Scientist: The target is fatty acid oxidation complex subunit alpha, or possibly one domain of it.

Target sequence: MKIFILRHGEAENFANTDAERQLTPRGRTESEAVAQACKARGFAHFDKVLVSPYIRAQQTWQETSAHFSAKSIQTCEDITPYGQSDQVFDFANAMIDVEKIETLLFVSHLPLVGYLTSEFVKDMTPPMFPTSGLVCIEFDPQTQRGEVLWHSKP

Starting binder: QRELTEEEKEKLIKEAIDNLDPNMPPKLRKELKEFMNAVIAEIEKRAGDWDAGQIADALLDFGAYFLKRQ

Computed backbone of the complex, before any changes:
């Protein structure tokens, strides 16, 4: 099955709080472009999408929806910047098994996107995701083995 | 992309900290500055050619993570 991990697009540096930082025009454009490139690779439909509740992640998903579709979309409180990658990995494995997920997309933040990649690909040092960075992983839930197929940057 | 000067790094860190909490206690501000310097060093070592905007956004994401764990 395929795991996709997307970091939110570029966000404004200035807001009343971090949670209120919204995408820049560049962040919107780059998020759409990364989604378009992913679609061109043959991946535009997801059985499940998990999106951080933070506005910049929600807006990133909105910008991708011109190219992406999902059977199920869920706001996931566990994939904020504060999320613990081992708990997210365990939750994702249970969901994959119960819901028979073949394609799973996360829309989240640093540092979690890096640590989560290393949960699926055990011997990999957590990669540094640029904004709108997208990683595709081939993951076997039976063997618990994963491999990064590609990393798309805006 | 050229490497950032020490002055440019200091400016990015100061702006990120001020955006997260402009009234941060001095001890916490010092600890976060040290953490953010380590983040920039890892980006330069492993990510290569990130521009200042990419670094600034990473400092904000990592900074929020750091503060939540205090």
């Amino acid at each position: 099955m395929k795991i996709f991990i997307l970091r939110h697009g570029e966000a404004e540096n200035f807001a009343n709080t971090d949670a209120e930082r919204q995408l820049t025009p560049r962040g919107r454009t780059e998020s759409e472009a990364v989604a378009q490139a992913c679609k061109a690779r043959g991946f535009a439909h997801f059985d499940k999408v998990l999106v951080s509740p933070y506005i910049r992640a929600q807006q990133t998903w909105q910008e991708t929806s011109a190219h992406f579709s999902a059977k199920s979309i869920q706001t996931c409180e566990d994939i904020t910047p504060y999320g613990q990658s081992d708990q997210v990995f365990d939750f994702a494995n249970a969901m994959i098994d119960v819901e028979k997920i073949e394609t799973l997309l996360f829309v989240s933040h640093l540092p979690l996107v890096g640590y989560l990649t290393s949960e699926f690909v055990k011997d990999m040092t957590p990669p540094m995701f640029p904004t709108s960075g997208l990683v595709c992983i081939e993951f076997d839930p039976q063997t618990q083995r994963g491999e990064v197929l590609w990393h798309s940057k805006p | 992309q050229r490497e950032l000067t020490e002055e440019e790094k200091e400016k990015l860190i100061k702006e990120a900290i001020d955006n997260l909490d402009p009234n941060m206690p001095p001890k916490l501000r010092k600890e976060l500055k040290e953490f953010m310097n380590a983040v920039i060093a890892e980006i330069e070592k492993r990510a290569g050619d990130w521009d200042a905007g990419q670094i600034a956004d990473a400092l904000l994401d990592f900074g929020a993570y750091f503060l939540k764990r205090q």

Colleague: All structures and binding effects here are computed predictions, not measurements.

Scientist: The first trial changes the binder's third helix: L to F at position 60 and A to S at position 64. L60 rests against target N13 and R21, while A64 grazes target D18 and Y82. Would binding suffer?

Colleague: No, it is predicted to hold steady. F60 keeps the same partners, and S64 hydrogen-bonds to D18 and meets target P81. Binder R46 gains contact with target M128, but binder N19 loses its hydrogen bond to N13 and binder D61 its salt bridge to R21. These may cancel out, and the starting binder remains the parent sequence.

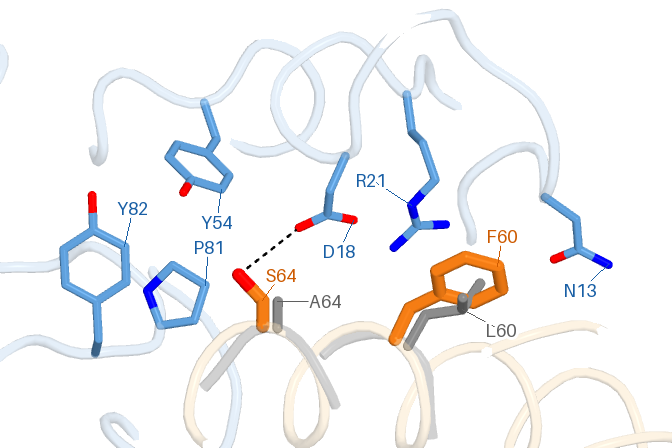
L to F at 60 and A to S at 64 near target N13, D18, R21 and P81, with old side chains gray, new ones orange and target residues blue. Each close-up shows one of several predicted models, with close polar atoms joined by dashes; the discussion ignores those that don't recur across predictions.

Scientist: Suppose we introduce D to E at position 57 and R to K at position 69. D57 forms salt bridges with target R7 and R21, hydrogen-bonds to the A11 backbone and touches T131. R69 only brushes target Q84. What happens?

Colleague: Binding would probably weaken. E57 loses the R7 bridge while keeping its other partners, and K69 still brushes Q84. The longer acid may fit poorly between the arginines, though neither replacement is tried alone.

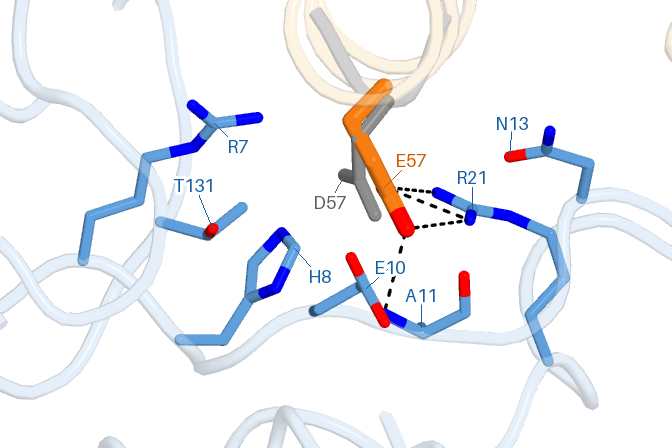
D to E at 57, with target R7, A11, R21 and T131.

Scientist: Take R to E at position 46, in the second helix, and L to N at position 60. R46 hydrogen-bonds to the backbone of target P126, and L60 lies against N13 and R21. Does this variant bind more tightly or more loosely than the parent sequence?

Colleague: More loosely, by prediction, and with no reliable placement on the target. Glutamate cannot donate arginine's hydrogen bond, and asparagine offers less nonpolar surface than leucine. Either could matter.

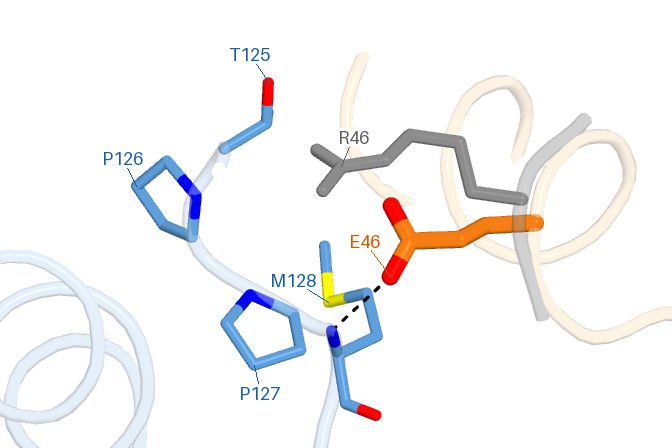
R to E at 46, with target T125, P126, P127 and M128.

Scientist: Binder F62 sits against target L110, P111 and M128. With F to Y at position 62, would the complex be more or less stable?

Colleague: About equally stable in the prediction. Y62 covers the same nonpolar patch, and its hydroxyl finds no target partner.

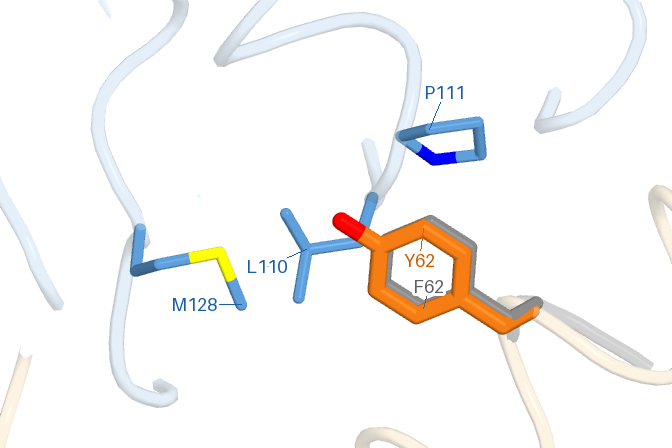
F to Y at 62, with target L110, P111 and M128.

Scientist: Binder A56 hardly reaches target N13. If we make A to I at position 56, would binding suffer?

Colleague: No, it is expected to stay level. I56 settles against N13, and binder D57 gains a backbone hydrogen bond with target R7, but neither brings a clear benefit.

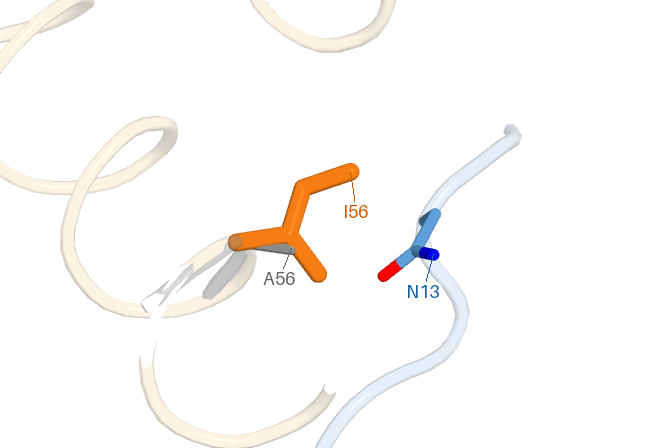
A to I at 56, beside target N13.

Scientist: Suppose the next trial brings G to N at position 53 and D to E at position 61. G53 has no lasting target contact. D61 bridges to target R7, R21 and R56, hydrogen-bonds to H8 and touches L110. What happens to binding?

Colleague: It would likely improve. N53 lies against target E10 and hydrogen-bonds to it. E61 gives up R21 but keeps the other partners, adding hydrogen bonds to H109 and the L110 backbone. Binder A64 also meets target Y82. The longer acid seems to reach further into this basic pocket, but the credit belongs to the pair. Both enter the parent sequence.

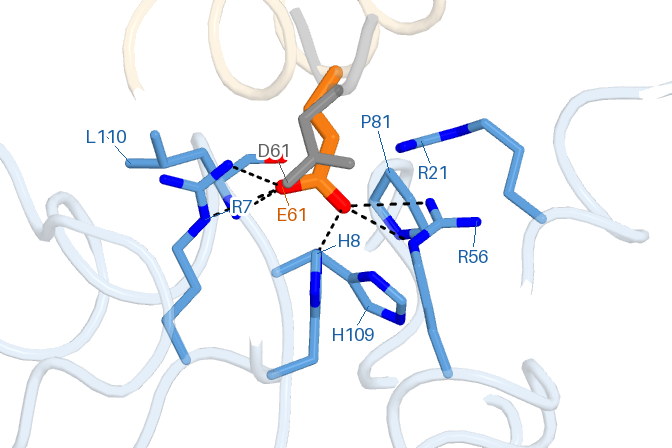
D to E at 61, with target R7, H8, R21, R56, H109 and L110.

Scientist: Now E to D at position 15 and Y to W at position 65. E15, in the first helix, makes no regular target contact, and Y65 leans on target P111. Tighter or looser?

Colleague: Neither; predicted binding is similar. D15 is likewise unengaged, and W65 leans on P111, which apparently accepts either ring.

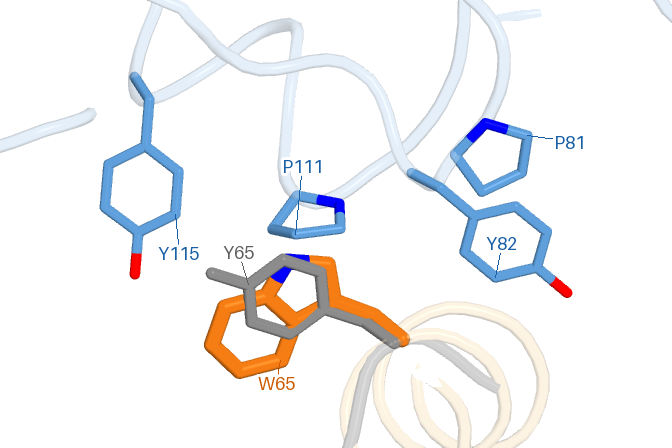
Y to W at 65, with target P81, Y82, P111 and Y115.

Scientist: What about A to V at position 58 with E to Y at position 61? A58 skims target R7 and L110, while E61 bridges to R7 and R56 and bonds with H8, H109 and L110. Is the complex more or less stable?

Colleague: Far less stable, the prediction says, and its arrangement becomes uncertain. Tyrosine puts a bulky neutral ring where an acid complements the arginines. That is a plausible cause, although valine could also crowd the site.

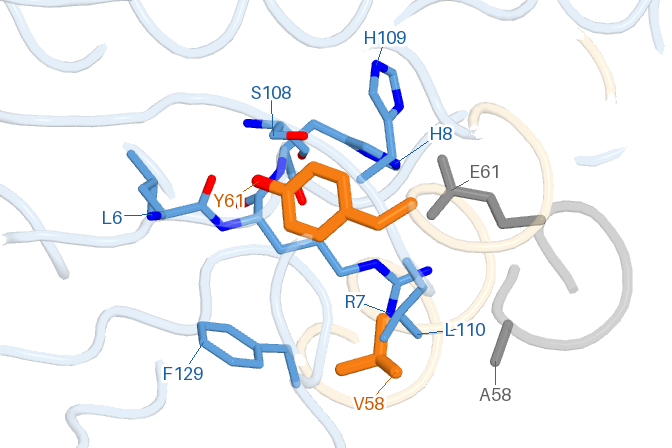
E to Y at 61 and A to V at 58, laid onto the earlier design's pose near target R7, H8, H109 and L110.

Scientist: Binder Q54 contacts target P130 and T131, hydrogen-bonding to the latter's side chain and backbone. Would Q to N at position 54 hurt binding?

Colleague: No, it should hold steady in the model. N54 keeps P130 and the backbone bond, and trades the T131 side chain for a hydrogen bond to target R7, apparently an even exchange.

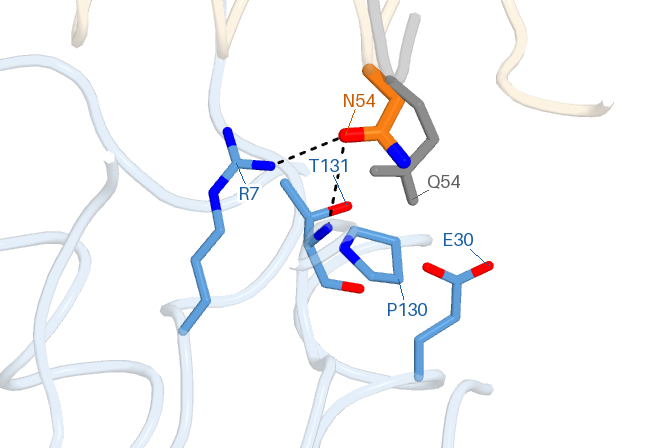
Q to N at 54, with target R7, E30, P130 and T131.

Scientist: Suppose we make D to Q at position 49 and L to M at position 60. D49, in a binder loop, forms a salt bridge with target K153, and L60 touches N13 and R21. What follows?

Colleague: Probably little change in binding. Q49 loses the bridge and M60 retains only R21, which suggests that the K153 and N13 contacts here are dispensable.

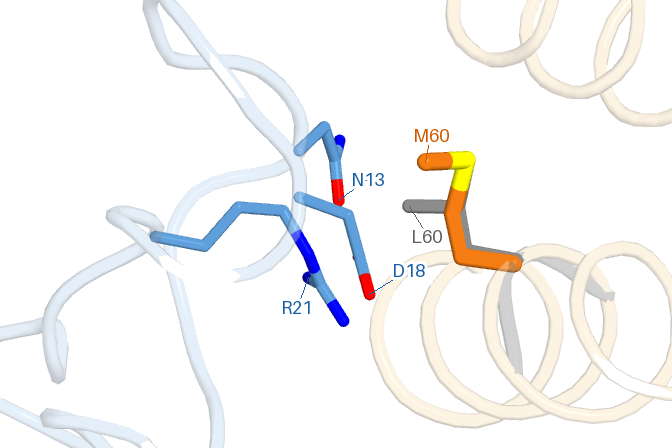
L to M at 60, with target N13, D18 and R21.

Scientist: In the current parent sequence, R46 touches target T125 and hydrogen-bonds to the backbone of T125 and P126. Does R to Q at position 46 bind more tightly or more loosely?

Colleague: More tightly, as modelled. Q46 hydrogen-bonds to the backbone of P126 and M128 and nestles against P127 and M128. An amide can both donate and accept hydrogen bonds, which may suit this exposed backbone better than arginine or the glutamate tried earlier. Q46 is carried forward.

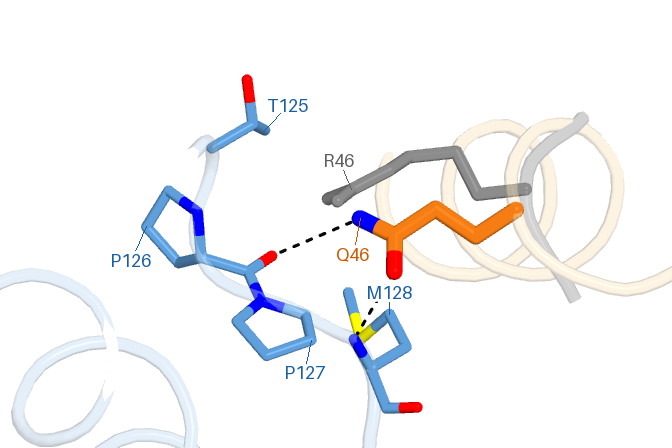
R to Q at 46, with target T125, P126, P127 and M128.

Scientist: E3, in the binder's opening loop, has no stable target contact. Would E to P at position 3 make the complex more or less stable?

Colleague: Predicted stability is about the same. P3 does not engage the target either.

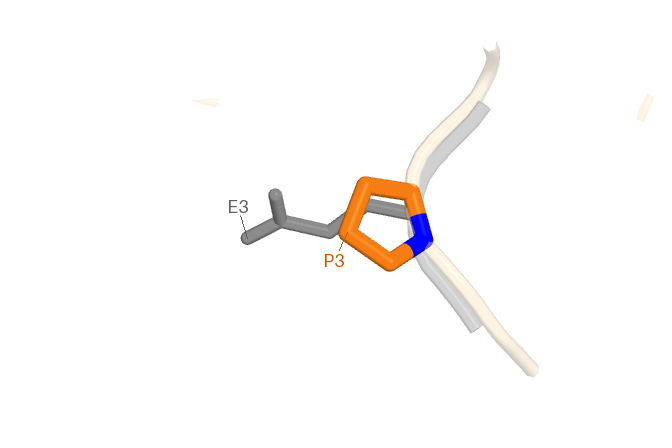
E to P at 3, with no target residue close enough to draw.

Scientist: The next trial has I to V at position 43 and E to L at position 61. I43, in the second helix, presses on target M128, and E61 occupies the pocket of R7, H8, R56 and H109. Would binding suffer?

Colleague: Yes, severely in the prediction, with no dependable binding position. Leucine can form neither salt bridges nor side-chain hydrogen bonds, so it probably leaves the pocket unsatisfied. The shorter valine may also lose contact with M128.

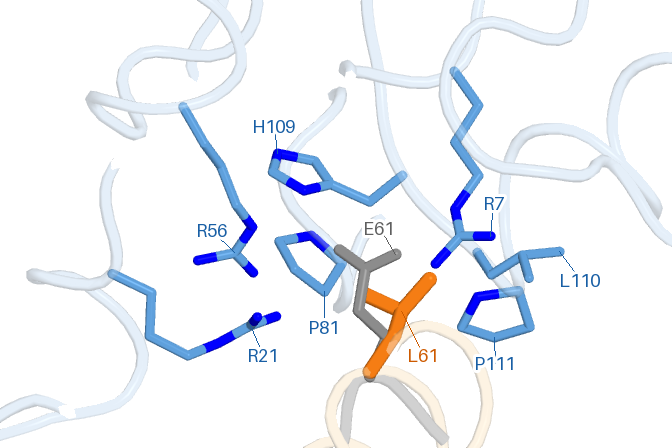
E to L at 61, laid onto the earlier design's pose near target R7, R21, R56, H109 and L110.

Scientist: Suppose we introduce W to F at position 50 and Y to W at position 65. W50, in a loop, covers target M128, F129 and P130, and Y65 meets P111. What happens?

Colleague: Little change in binding is expected. F50 covers the same stretch, while W65 touches P111 and target Y82. The smaller ring seems sufficient at 50, at least in this pairing.

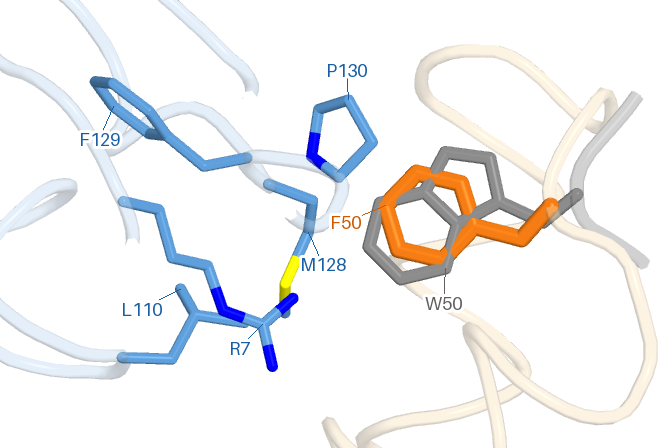
W to F at 50, with target M128, F129 and P130.

Scientist: And F to L at position 62, where the ring contacts target L110, P111 and M128? Tighter or looser than the parent sequence?

Colleague: Tighter, according to the prediction. L62 keeps L110 and P111 but leaves M128. Binder A64 gains target D18, while binder N19 loses its bond to the N13 backbone. These contacts don't readily explain the gain; perhaps leucine fits more comfortably than either aromatic ring. L62 joins the parent sequence.

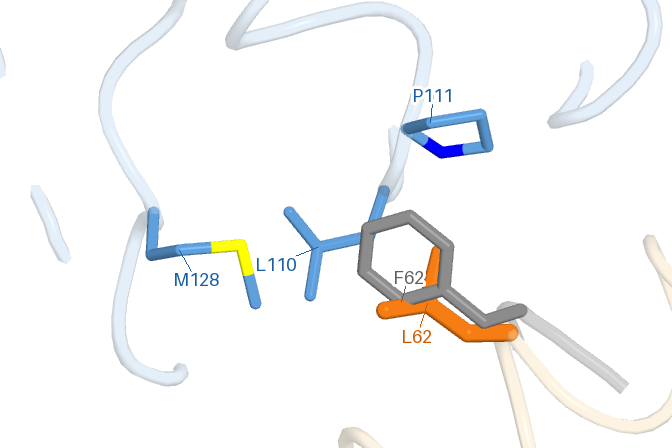
F to L at 62, with target L110, P111 and M128.

Scientist: Consider L to T at position 60 with E to R at position 61. L60 rests on target N13 and R21, and E61 pairs with R7 and R56 beside the histidines. Would the complex be more or less stable?

Colleague: It is predicted to be much less stable, without a trustworthy pose. R61 would bring positive charge toward the target's arginines, and repulsion seems likely. Threonine, smaller than leucine and less suited to a helix, could contribute.

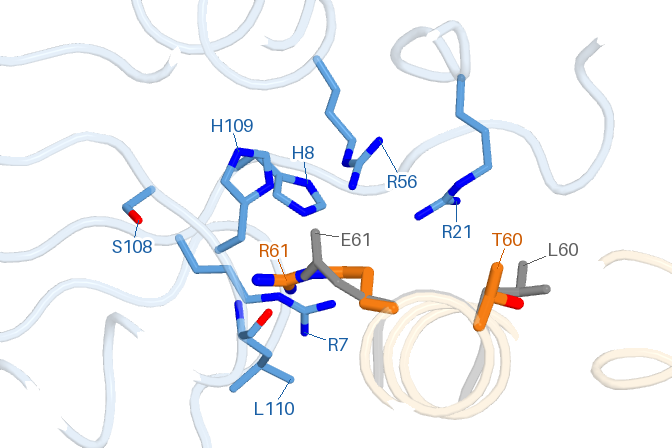
E to R at 61 and L to T at 60, laid onto the earlier design's pose near target R7, H8, R21, R56 and H109.

Scientist: Binder P25, in a loop, and K33, in the second helix, have no consistent target contacts. Would P to E at position 25 with K to R at position 33 harm binding?

Colleague: No, computed binding holds steady. Neither new side chain engages the target.

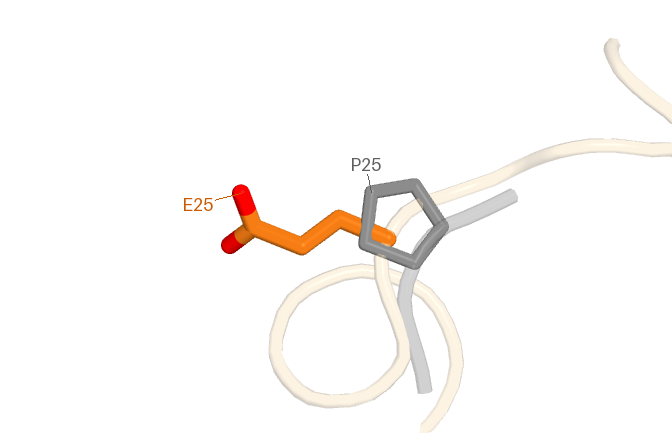
P to E at 25, with no target residue near enough to show.

Scientist: Suppose P to E at position 25 comes with A to N at position 52, in the third helix. Neither original residue keeps a target contact. What happens?

Colleague: Probably little change in binding, since E25 and N52 also stay clear of the target.

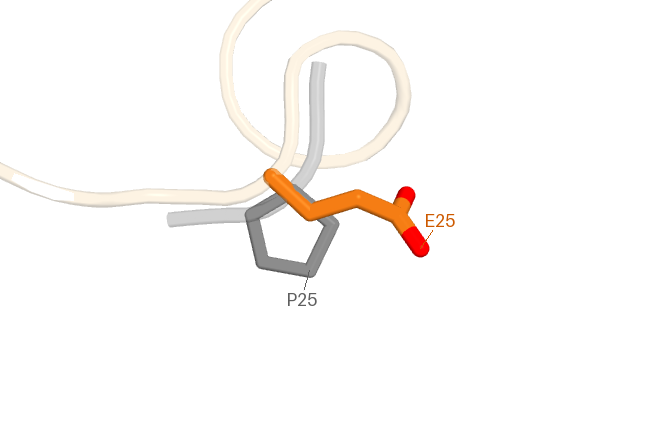
P to E at 25, again without nearby target residues to draw.

Scientist: Which design comes out best overall?

Colleague: The one with R to Q at position 46, G to N at position 53, D to E at position 61 and F to L at position 62. It is predicted to bind far better than the starting binder, with a confidently modelled interface.

Final binder: QRELTEEEKEKLIKEAIDNLDPNMPPKLRKELKEFMNAVIAEIEKQAGDWDANQIADALLELGAYFLKRQ

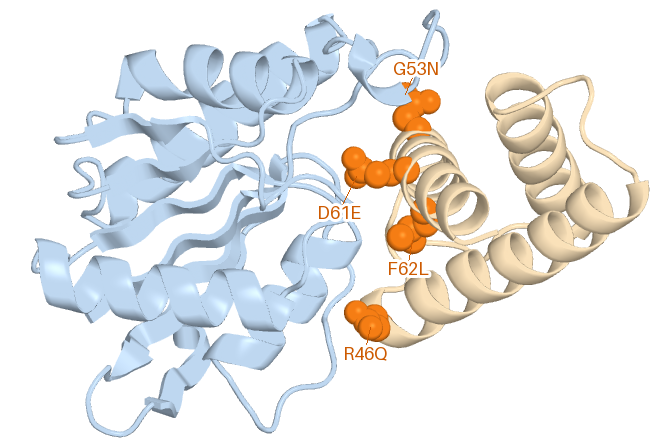
The whole final complex, with the target pale blue, the binder pale orange and side chains that differ from the start as orange spheres.

Scientist: What does this target want from a binder?

Colleague: The predictions favor acids on the third helix facing its basic pocket: binder E61 toward target R7, H8, R56 and H109, and the shorter D57 between R7 and R21. Binder N53, introduced with E61, bonds to target E10, and Q46 suits the backbone around target P126 to M128.

Nonpolar contacts surround these. Leucine at binder position 62 is favored over an aromatic ring against target L110 and P111. Binder I43 and a ring at 50 cover target M128, a ring at 65 meets P111, and position 60 tolerates L, F or M beside R21. Replacements away from the interface make little predicted difference.

Above all, the predictions argue against losing the acid at 61. They also caution against glutamate at 46 or 57 and small polar residues at 60, although every one of these warnings comes from paired replacements.